The target is a DUF4145 domain-containing protein from Lacipirellula parvula.

Target sequence: MFIVAPCYKPPKKKSKAWPKLECPPIDGDLLVDARALYDGGNLVAAAMTARVEIERQLTTLALKYPKFGSGWQGIGRTAVWLFDRRILRSNTFDSVMAAADVGNRAAHGQLVTKTEVLNMLGAVESLRYTVRRKGGVA

Starting minibinder: MSLIDDLKAVARETLEIVRGNRPITEEFIRKMRRAARRVKREVKKYTPEEQEVFSNTANFFNLSADKEGDPAHYPSIEFNAENWLKELEKLQQ

Folding the sequences together gives this model.
Amino acid sequence: MFIVAPCYKPPKKKSKAWPKLECPPIDGDLLVDARALYDGGNLVAAAMTARVEIERQLTTLALKYPKFGSGWQGIGRTAVWLFDRRILRSNTFDSVMAAADVGNRAAHGQLVTKTEVLNMLGAVESLRYTVRRKGGVA
Amino acid sequence: MSLIDDLKAVARETLEIVRGNRPITEEFIRKMRRAARRVKREVKKYTPEEQEVFSNTANFFNLSADKEGDPAHYPSIEFNAENWLKELEKLQQ
Repeated sequence: MFIVAPCYKPPKKKSKAWPKLECPPIDGDLLVDARALYDGGNLVAAAMTARVEIERQLTTLALKYPKFGSGWQGIGRTAVWLFDRRILRSNTFDSVMAAADVGNRAAHGQLVTKTEVLNMLGAVESLRYTVRRKGGVA
Repeated sequence: MSLIDDLKAVARETLEIVRGNRPITEEFIRKMRRAARRVKREVKKYTPEEQEVFSNTANFFNLSADKEGDPAHYPSIEFNAENWLKELEKLQQ
């Protein structure tokens, strides 16, 4: 099993300077990896891989907005911040919130179902679409 | 047509469109959203297992419709349509 840490780690104290990126570069494509794990029946690993990609996409999206300002606030708080500002559409927001629940359960060794993980992959895809539409890197 | 047959038909048509690299038309987007609305209207009368699969299939249709036919997302739409069709078919076994 492999678990990849988020690529952004907030500093321990508030700072006016962005901290150095502490996530290692990731070879390949985490969505492709999560799909392969899903296809192979490794649901916990697929969920954890998808969770990392959700965190990366939310971070990428939130950092486009200077008023976000603080470091990583977790999937839920970040998604709410983006939804309140109409950056996330309602279908995407709902999918991300459901995905956060699935990812939290997987991270704590709790059961996740095949359909829950499949839906979580959909949340990753919708976030990627949103980042792309808002002018993210291709 | 029953709800499950309707969902399977729309999922199969989604697969045919994206595998054939054909445009997702506004008319087909409306078809996807209509199927999702039917699920919301009718899902309560089904078992918890069926409700989960139907509701998630509806979510997939809405998320796909939100992408407005962008071909960059056809591989993702293909993956999801294929897998939700499998989940729907499992309910009938």

All structures here are predicted, and every binding outcome is computed from them rather than measured.

## Step 1: Glu52Lys + Phe79Met

In the starting binder, our first template, Glu52 on helix 3 hydrogen-bonds to target Thr115, and Phe79 on helix 4 rests against target Arg35, Tyr38 and Leu121. In the Glu52Lys + Phe79Met variant, the predicted interaction is greatly weakened.

No reliable bound arrangement emerges. The charge reversal or the loss of the aromatic ring could be responsible.

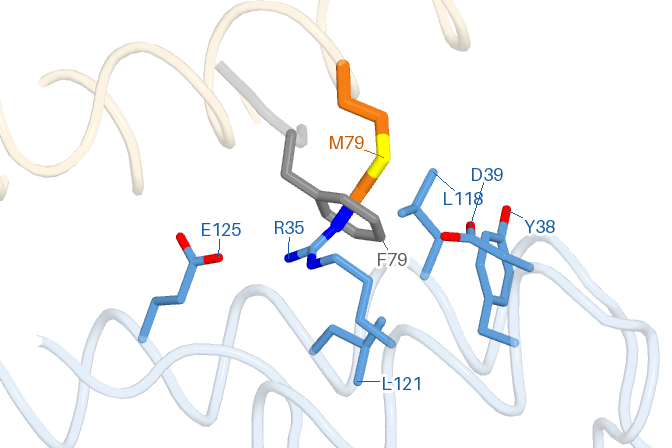
Phe79Met near target Arg35, Tyr38, Leu118 and Leu121, with the old side chain gray, the new one orange and target residues blue. Throughout, dashed lines are the polar contacts of just the one model drawn; the text follows the consensus of the predictions, so the two can differ.

## Step 2: Asp70His

Next comes Asp70His, at a binder loop residue that forms a salt bridge with target Arg132. The prediction is sharply reduced binding.

The variant cannot be placed with confidence. Histidine is mostly neutral, so it probably makes a poor substitute for an acid facing arginine.

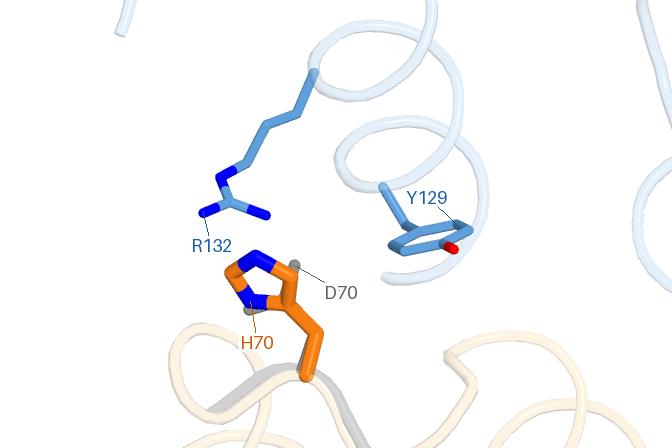
Asp70His laid onto the template's pose, beside target Tyr129 and Arg132.

## Step 3: Asp70Glu

Asp70Glu keeps the charge that pairs with target Arg132 and adds one methylene group. Judged against the template, the variant's predicted hold is far looser.

Its docking is uncertain. Charge alone appears insufficient, and the loop may need aspartate's shorter reach.

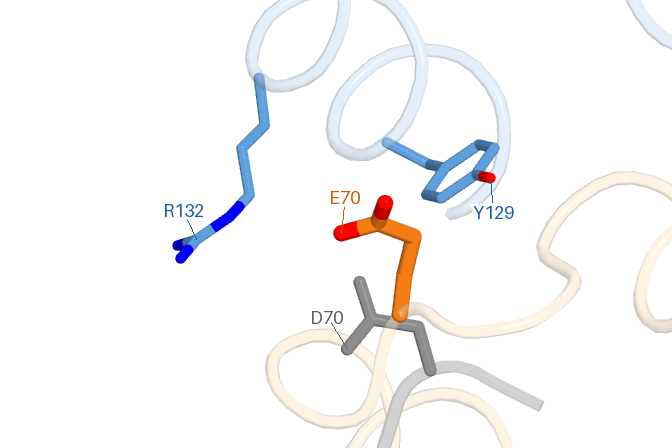
Asp70Glu beside target Tyr129 and Arg132.

## Step 4: Arg12Glu

Binder Arg12, on helix 1, has no lasting contact with the target. In the Arg12Glu variant, modelled binding is stronger than in the template, and this becomes the new template.

Glu12 makes no steady contact either, although binder Asn62 now leans on target Asn91. The effect may be indirect, since no contact at position 12 explains it.

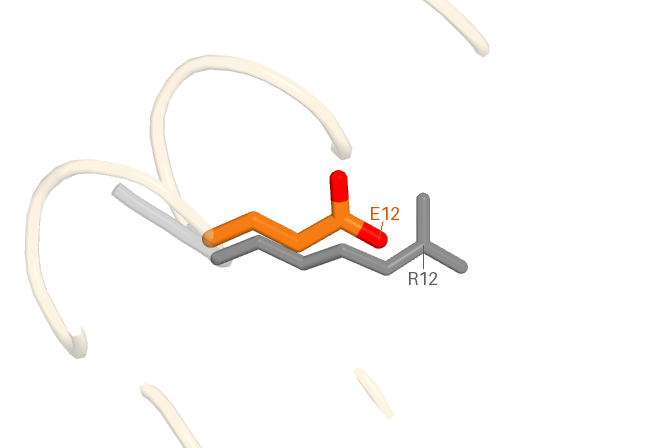
Arg12Glu, with no target residue close enough to draw.

## Step 5: Glu68Ile

Binder loop residue Glu68 only grazes target Arg89, Tyr129 and Arg133. When you put Glu68Ile into the binder, predicted affinity falls steeply.

There is no dependable pose to inspect, and such faint original contacts do not explain so large a loss in this template.

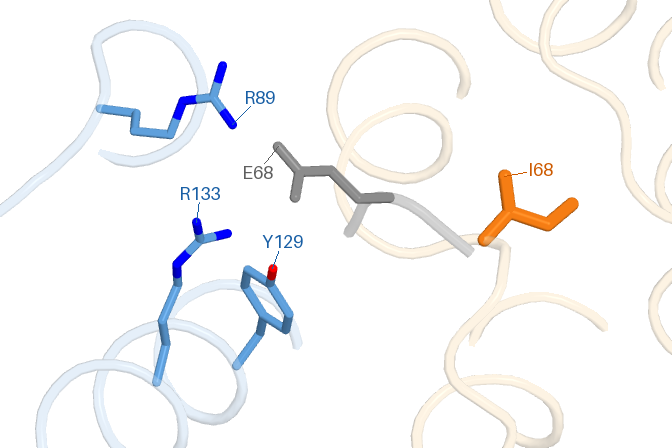
Glu68Ile laid onto the template's pose, near target Arg89, Tyr129 and Arg133.

## Step 6: Lys67Arg + Asp70Tyr

Binder Lys67, on helix 3, lies against target Tyr129, while Asp70 pairs with target Arg132. With Lys67Arg + Asp70Tyr, the computed interaction is much weakened.

The new contacts are uncertain. Losing the salt bridge is a plausible cause, but Arg67 may contribute.

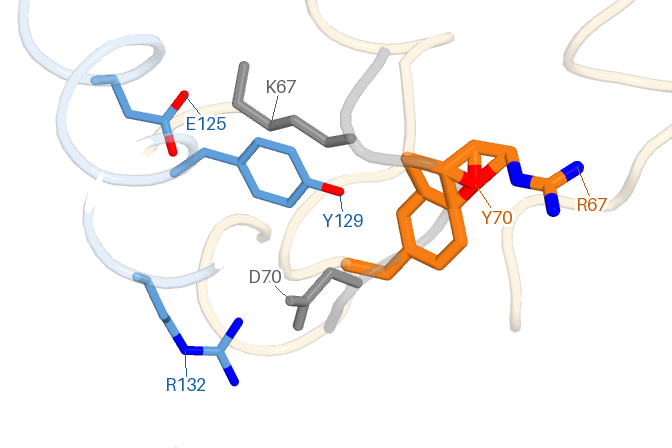
Lys67Arg + Asp70Tyr laid onto the template's pose, near target Glu125, Tyr129 and Arg132.

## Step 7: Asp70Tyr + Ser76Asp

This pair replaces the binder's partner for target Arg132 along with helix 4's Ser76, which hydrogen-bonds to target Arg35 and touches target Glu125. It is predicted to reduce binding severely.

No trustworthy complex results. Besides removing the salt bridge, the pair may set an acid against target Glu125, inviting repulsion.

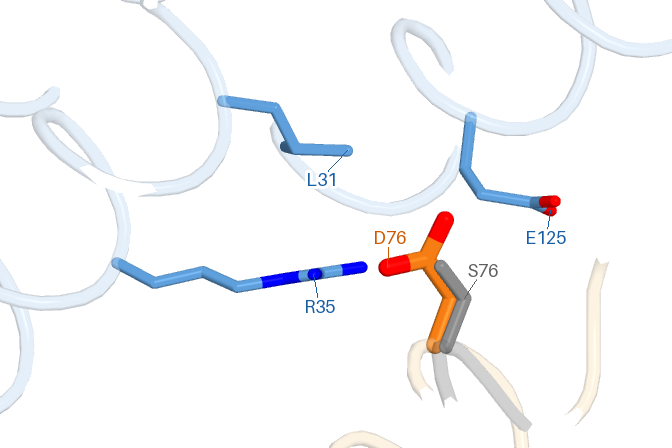
Ser76Asp laid onto the template's pose, near target Leu31, Arg35 and Glu125.

## Step 8: Ser76Gln + Glu87Phe

On binder helix 4, Ser76 meets target Arg35 and Glu125, and Glu87 rests on target Thr115. Compared with the template, Ser76Gln + Glu87Phe has a much looser modelled grip.

Its placement is unresolved. Both side chains grow, so crowding at either site is possible.

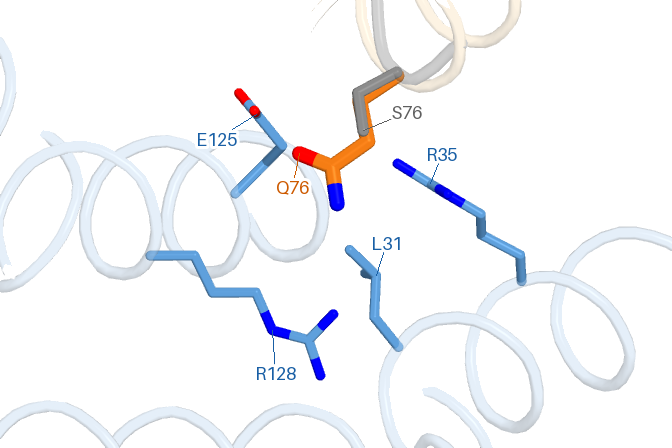
Ser76Gln laid onto the template's pose, near target Arg35, Glu125 and Arg128.

## Step 9: Ser76Ile

Ser76Ile changes only the binder serine beside target Arg35 and Glu125. The variant's expected binding is far weaker than the template's.

No convincing pose is found. Isoleucine is branched and lacks a hydroxyl, suggesting that this charged patch prefers something small and polar.

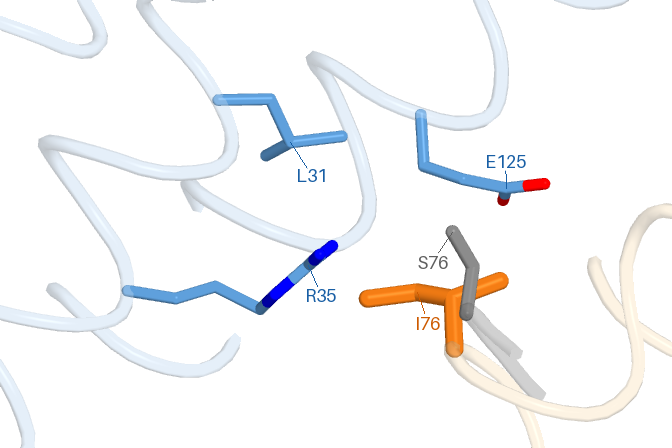
Ser76Ile near target Leu31, Arg35 and Glu125.

## Step 10: Lys67Phe + Phe79Glu

Binder Lys67 touches target Tyr129, and Phe79 nestles among target Arg35, Tyr38, Leu118 and Leu121. When you introduce Lys67Phe + Phe79Glu, computed affinity drops sharply.

The bound geometry is unclear. Burying a charge beside leucines is probably costly, though Phe67's effect cannot be separated out.

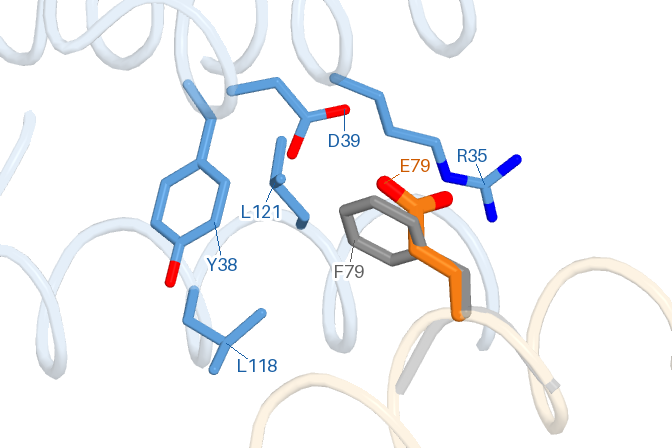
Phe79Glu laid onto the template's pose, among target Arg35, Tyr38, Leu118 and Leu121.

## Step 11: Glu52Gln + Asn83Asp

Binder Glu52 hydrogen-bonds to target Thr113 and Thr115, and Asn83 on helix 4 contacts target Leu118. In the Glu52Gln + Asn83Asp variant, the predicted interaction is greatly weakened.

No firm pose emerges. Both mutations roughly preserve shape, which points to altered charge or hydrogen bonding at one or both sites.

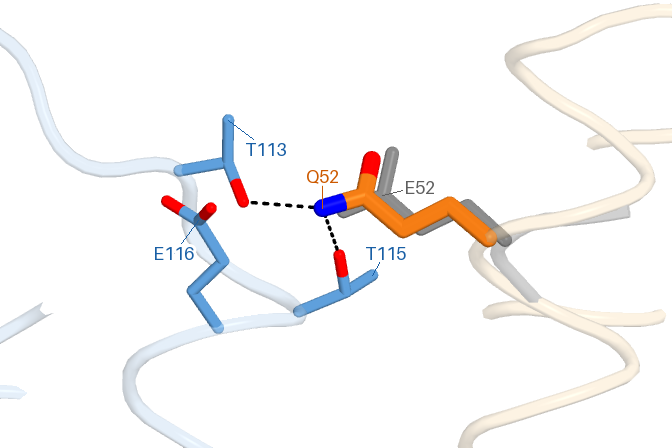
Glu52Gln near target Thr113, Thr115 and Glu116.

## Step 12: Asp66Arg + Ser76His

Asp66, on binder helix 3, forms a salt bridge and a backbone hydrogen bond with target Arg89, and hydrogen-bonds to target Asn91. Binder Ser76 adjoins target Arg35 and Glu125. The prediction for Asp66Arg + Ser76His is heavily reduced binding.

The new contacts cannot be read reliably. Arg66 may repel target Arg89, and histidine may overfill serine's space.

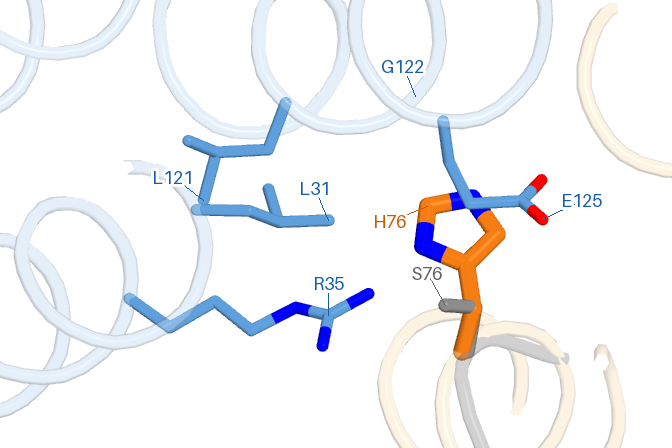
Ser76His laid onto the template's pose, near target Arg35, Leu121 and Glu125.

## Step 13: Thr14Leu + His73Ser

Binder Thr14, on helix 1, makes no steady target contact, while His73, on helix 4, hydrogen-bonds to target Glu125 and lies against target Tyr129. Judged against the template, the predicted hold of Thr14Leu + His73Ser is firmer, and both mutations carry forward.

Ser73 hydrogen-bonds to target Glu125 and Arg132, and binder Asp70 now touches target Tyr129. The smaller residue may let the loop settle closer. Leu14 stays out of the interface, but could help indirectly.

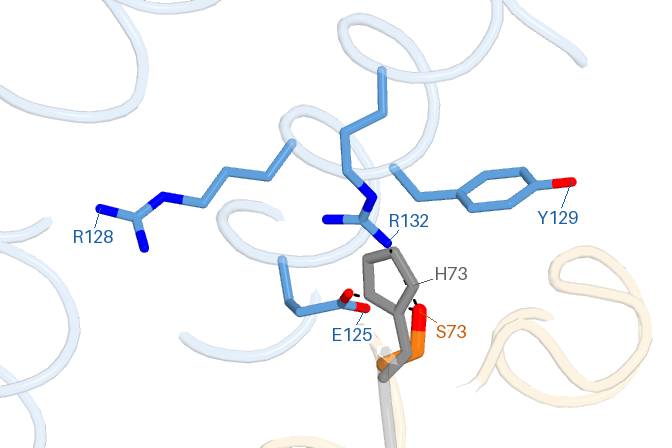
His73Ser near target Glu125, Tyr129 and Arg132.

## Step 14: Phe79Gln

Phe79Gln replaces the binder ring lying against target Arg35, Tyr38, Leu118 and Leu121. Modelled binding is weaker than in the template.

Gln79 touches and hydrogen-bonds to target Arg35 but loses the other partners. That arginine also trades its hydrogen bond with binder Ser76 for one with binder Asn80. The new polar contacts apparently cannot repay the lost hydrophobic packing.

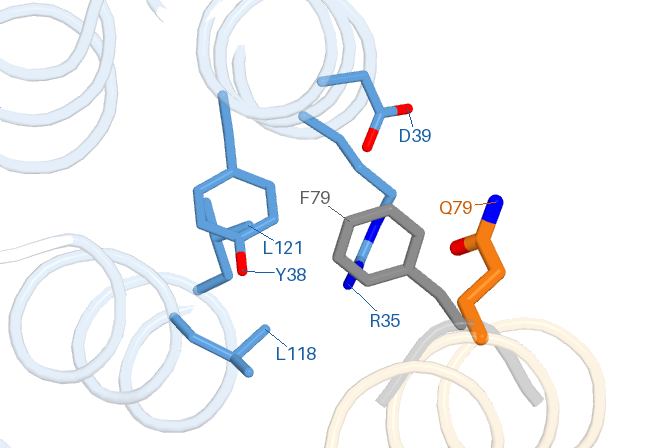
Phe79Gln among target Arg35, Tyr38, Leu118 and Leu121.

## Step 15: Lys67Met

Binder Lys67 now lies along target Glu125 and Tyr129, with a salt bridge to that glutamate and a hydrogen bond to target Ser126. When you put in Lys67Met, predicted affinity rises, and the variant becomes the template.

Met67 fits against all three residues. Binder Ser73 gains packing and Ser76 a hydrogen bond with target Glu125, while target Asn119 switches its hydrogen bond from binder Asn59 to Asn56. Methionine probably fills the space without the cost of stripping water from a charge.

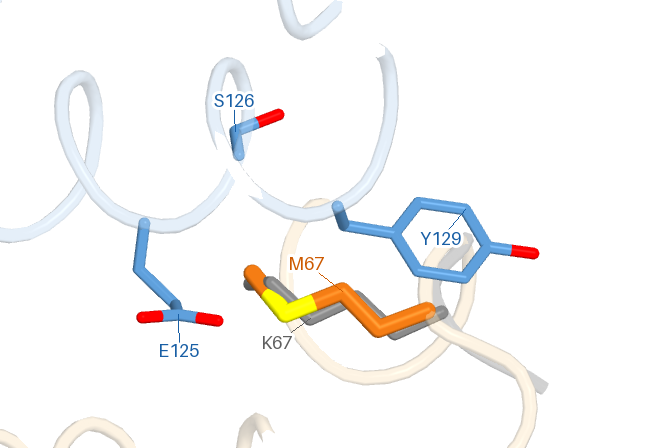
Lys67Met beside target Glu125, Ser126 and Tyr129.

## Step 16: Glu68Ile

In the current template, binder Glu68 just brushes target Arg89 and Tyr129. In the Glu68Ile variant, the computed interaction is roughly preserved, and the mutation is not kept.

Ile68 has no steady partner, while binder Asp66 gains a backbone hydrogen bond with target Tyr129. The contrast with step 5 suggests that a mutation's cost depends on the surrounding sequence.

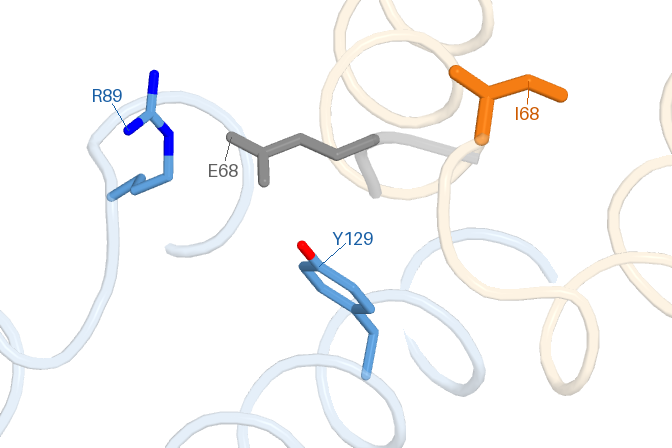
Glu68Ile near target Arg89 and Tyr129.

## Step 17: Leu63Ile + Ile77Met

Binder Leu63, on helix 3, contacts target Asn91 and Ser126, whereas Ile77, on helix 4, has no regular target partner. Leu63Ile + Ile77Met is predicted to leave binding about the same, so the template stands.

Ile63 retains only target Ser126, binder Met67 loses its contact with that serine, and Met77 gains none. This packing seems to tolerate modest reshaping.

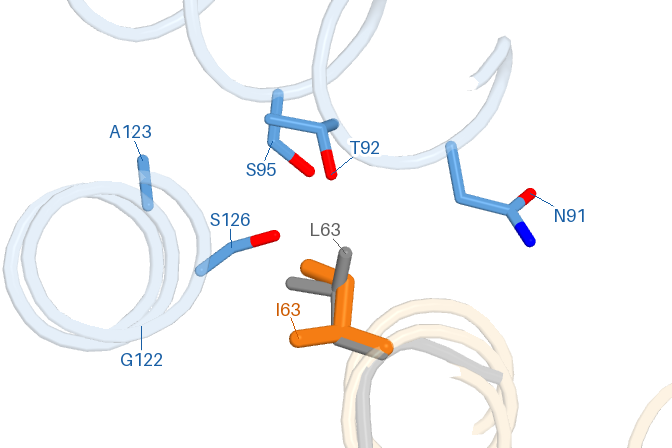
Leu63Ile near target Asn91, Ser95 and Ser126.

## Step 18: Ser76Asn + Phe79Gln

Binder Ser76 hydrogen-bonds to target Arg35 and Glu125, and Phe79 touches target Arg35, Tyr38, Asp39, Leu118 and Leu121. Against the template, the modelled hold of Ser76Asn + Phe79Gln is far looser.

Of those target partners, Asn76 keeps only Glu125 and Gln79 only Arg35. Binder Asp70 and Ala72 lose their contacts, including the salt bridge to target Arg132. Binder Glu52 and Asn59 gain hydrogen bonds, but Glu52 also nears the like-charged target Glu116. The disturbance appears to spread across the interface.

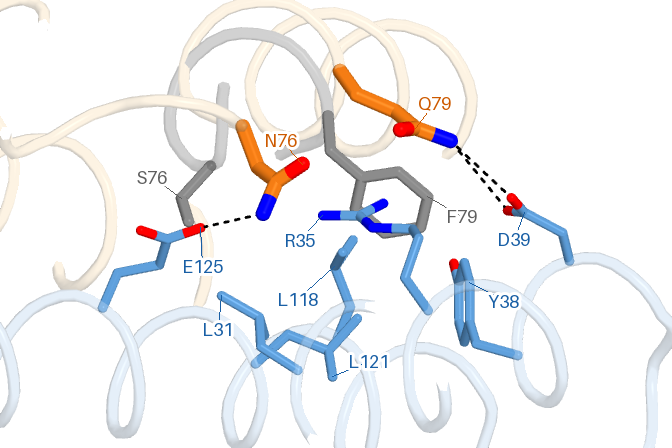
Ser76Asn + Phe79Gln near target Arg35, Tyr38, Leu121 and Glu125.

## The final design

The best design is the template from step 15, carrying Arg12Glu + Thr14Leu + Lys67Met + His73Ser. Its interface is confidently modelled, and its predicted binding is far better than the starting binder's.

Final sequence: MSLIDDLKAVAEELLEIVRGNRPITEEFIRKMRRAARRVKREVKKYTPEEQEVFSNTANFFNLSADMEGDPASYPSIEFNAENWLKELEKLQQ

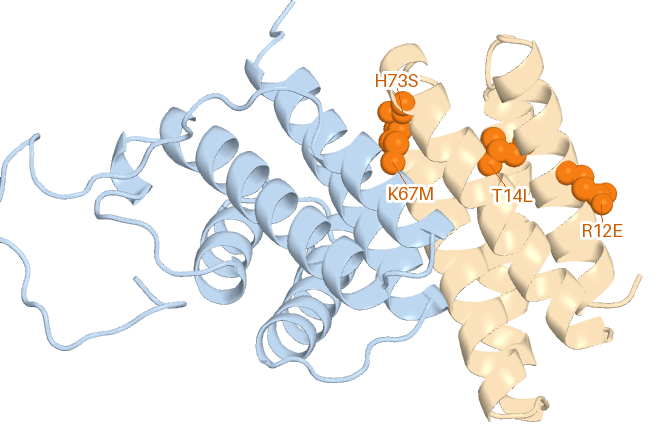
The final complex, with the target pale blue, the binder pale orange and side chains that differ from the start as orange spheres.

## What this target wants

Binder helices 3 and 4 and their connecting loop carry the interface. The predictions favor an aromatic ring at 79 against target Tyr38, Leu118 and Leu121, and a flexible, nonpolar methionine at 67 beside target Tyr129. They favor aspartate specifically at 70, facing target Arg132, and small hydroxyl side chains at 76 and probably 73, around target Glu125.

The acids at binder positions 52 and 66 and the neutral Asn83 look worth keeping, although they are changed only in pairs. Binder Trp84 covers target Thr115, Leu118 and Asn119, but its importance is untested.

The predictions argue against bulk at 76, polar replacements at 79 and even a conservative swap at 70.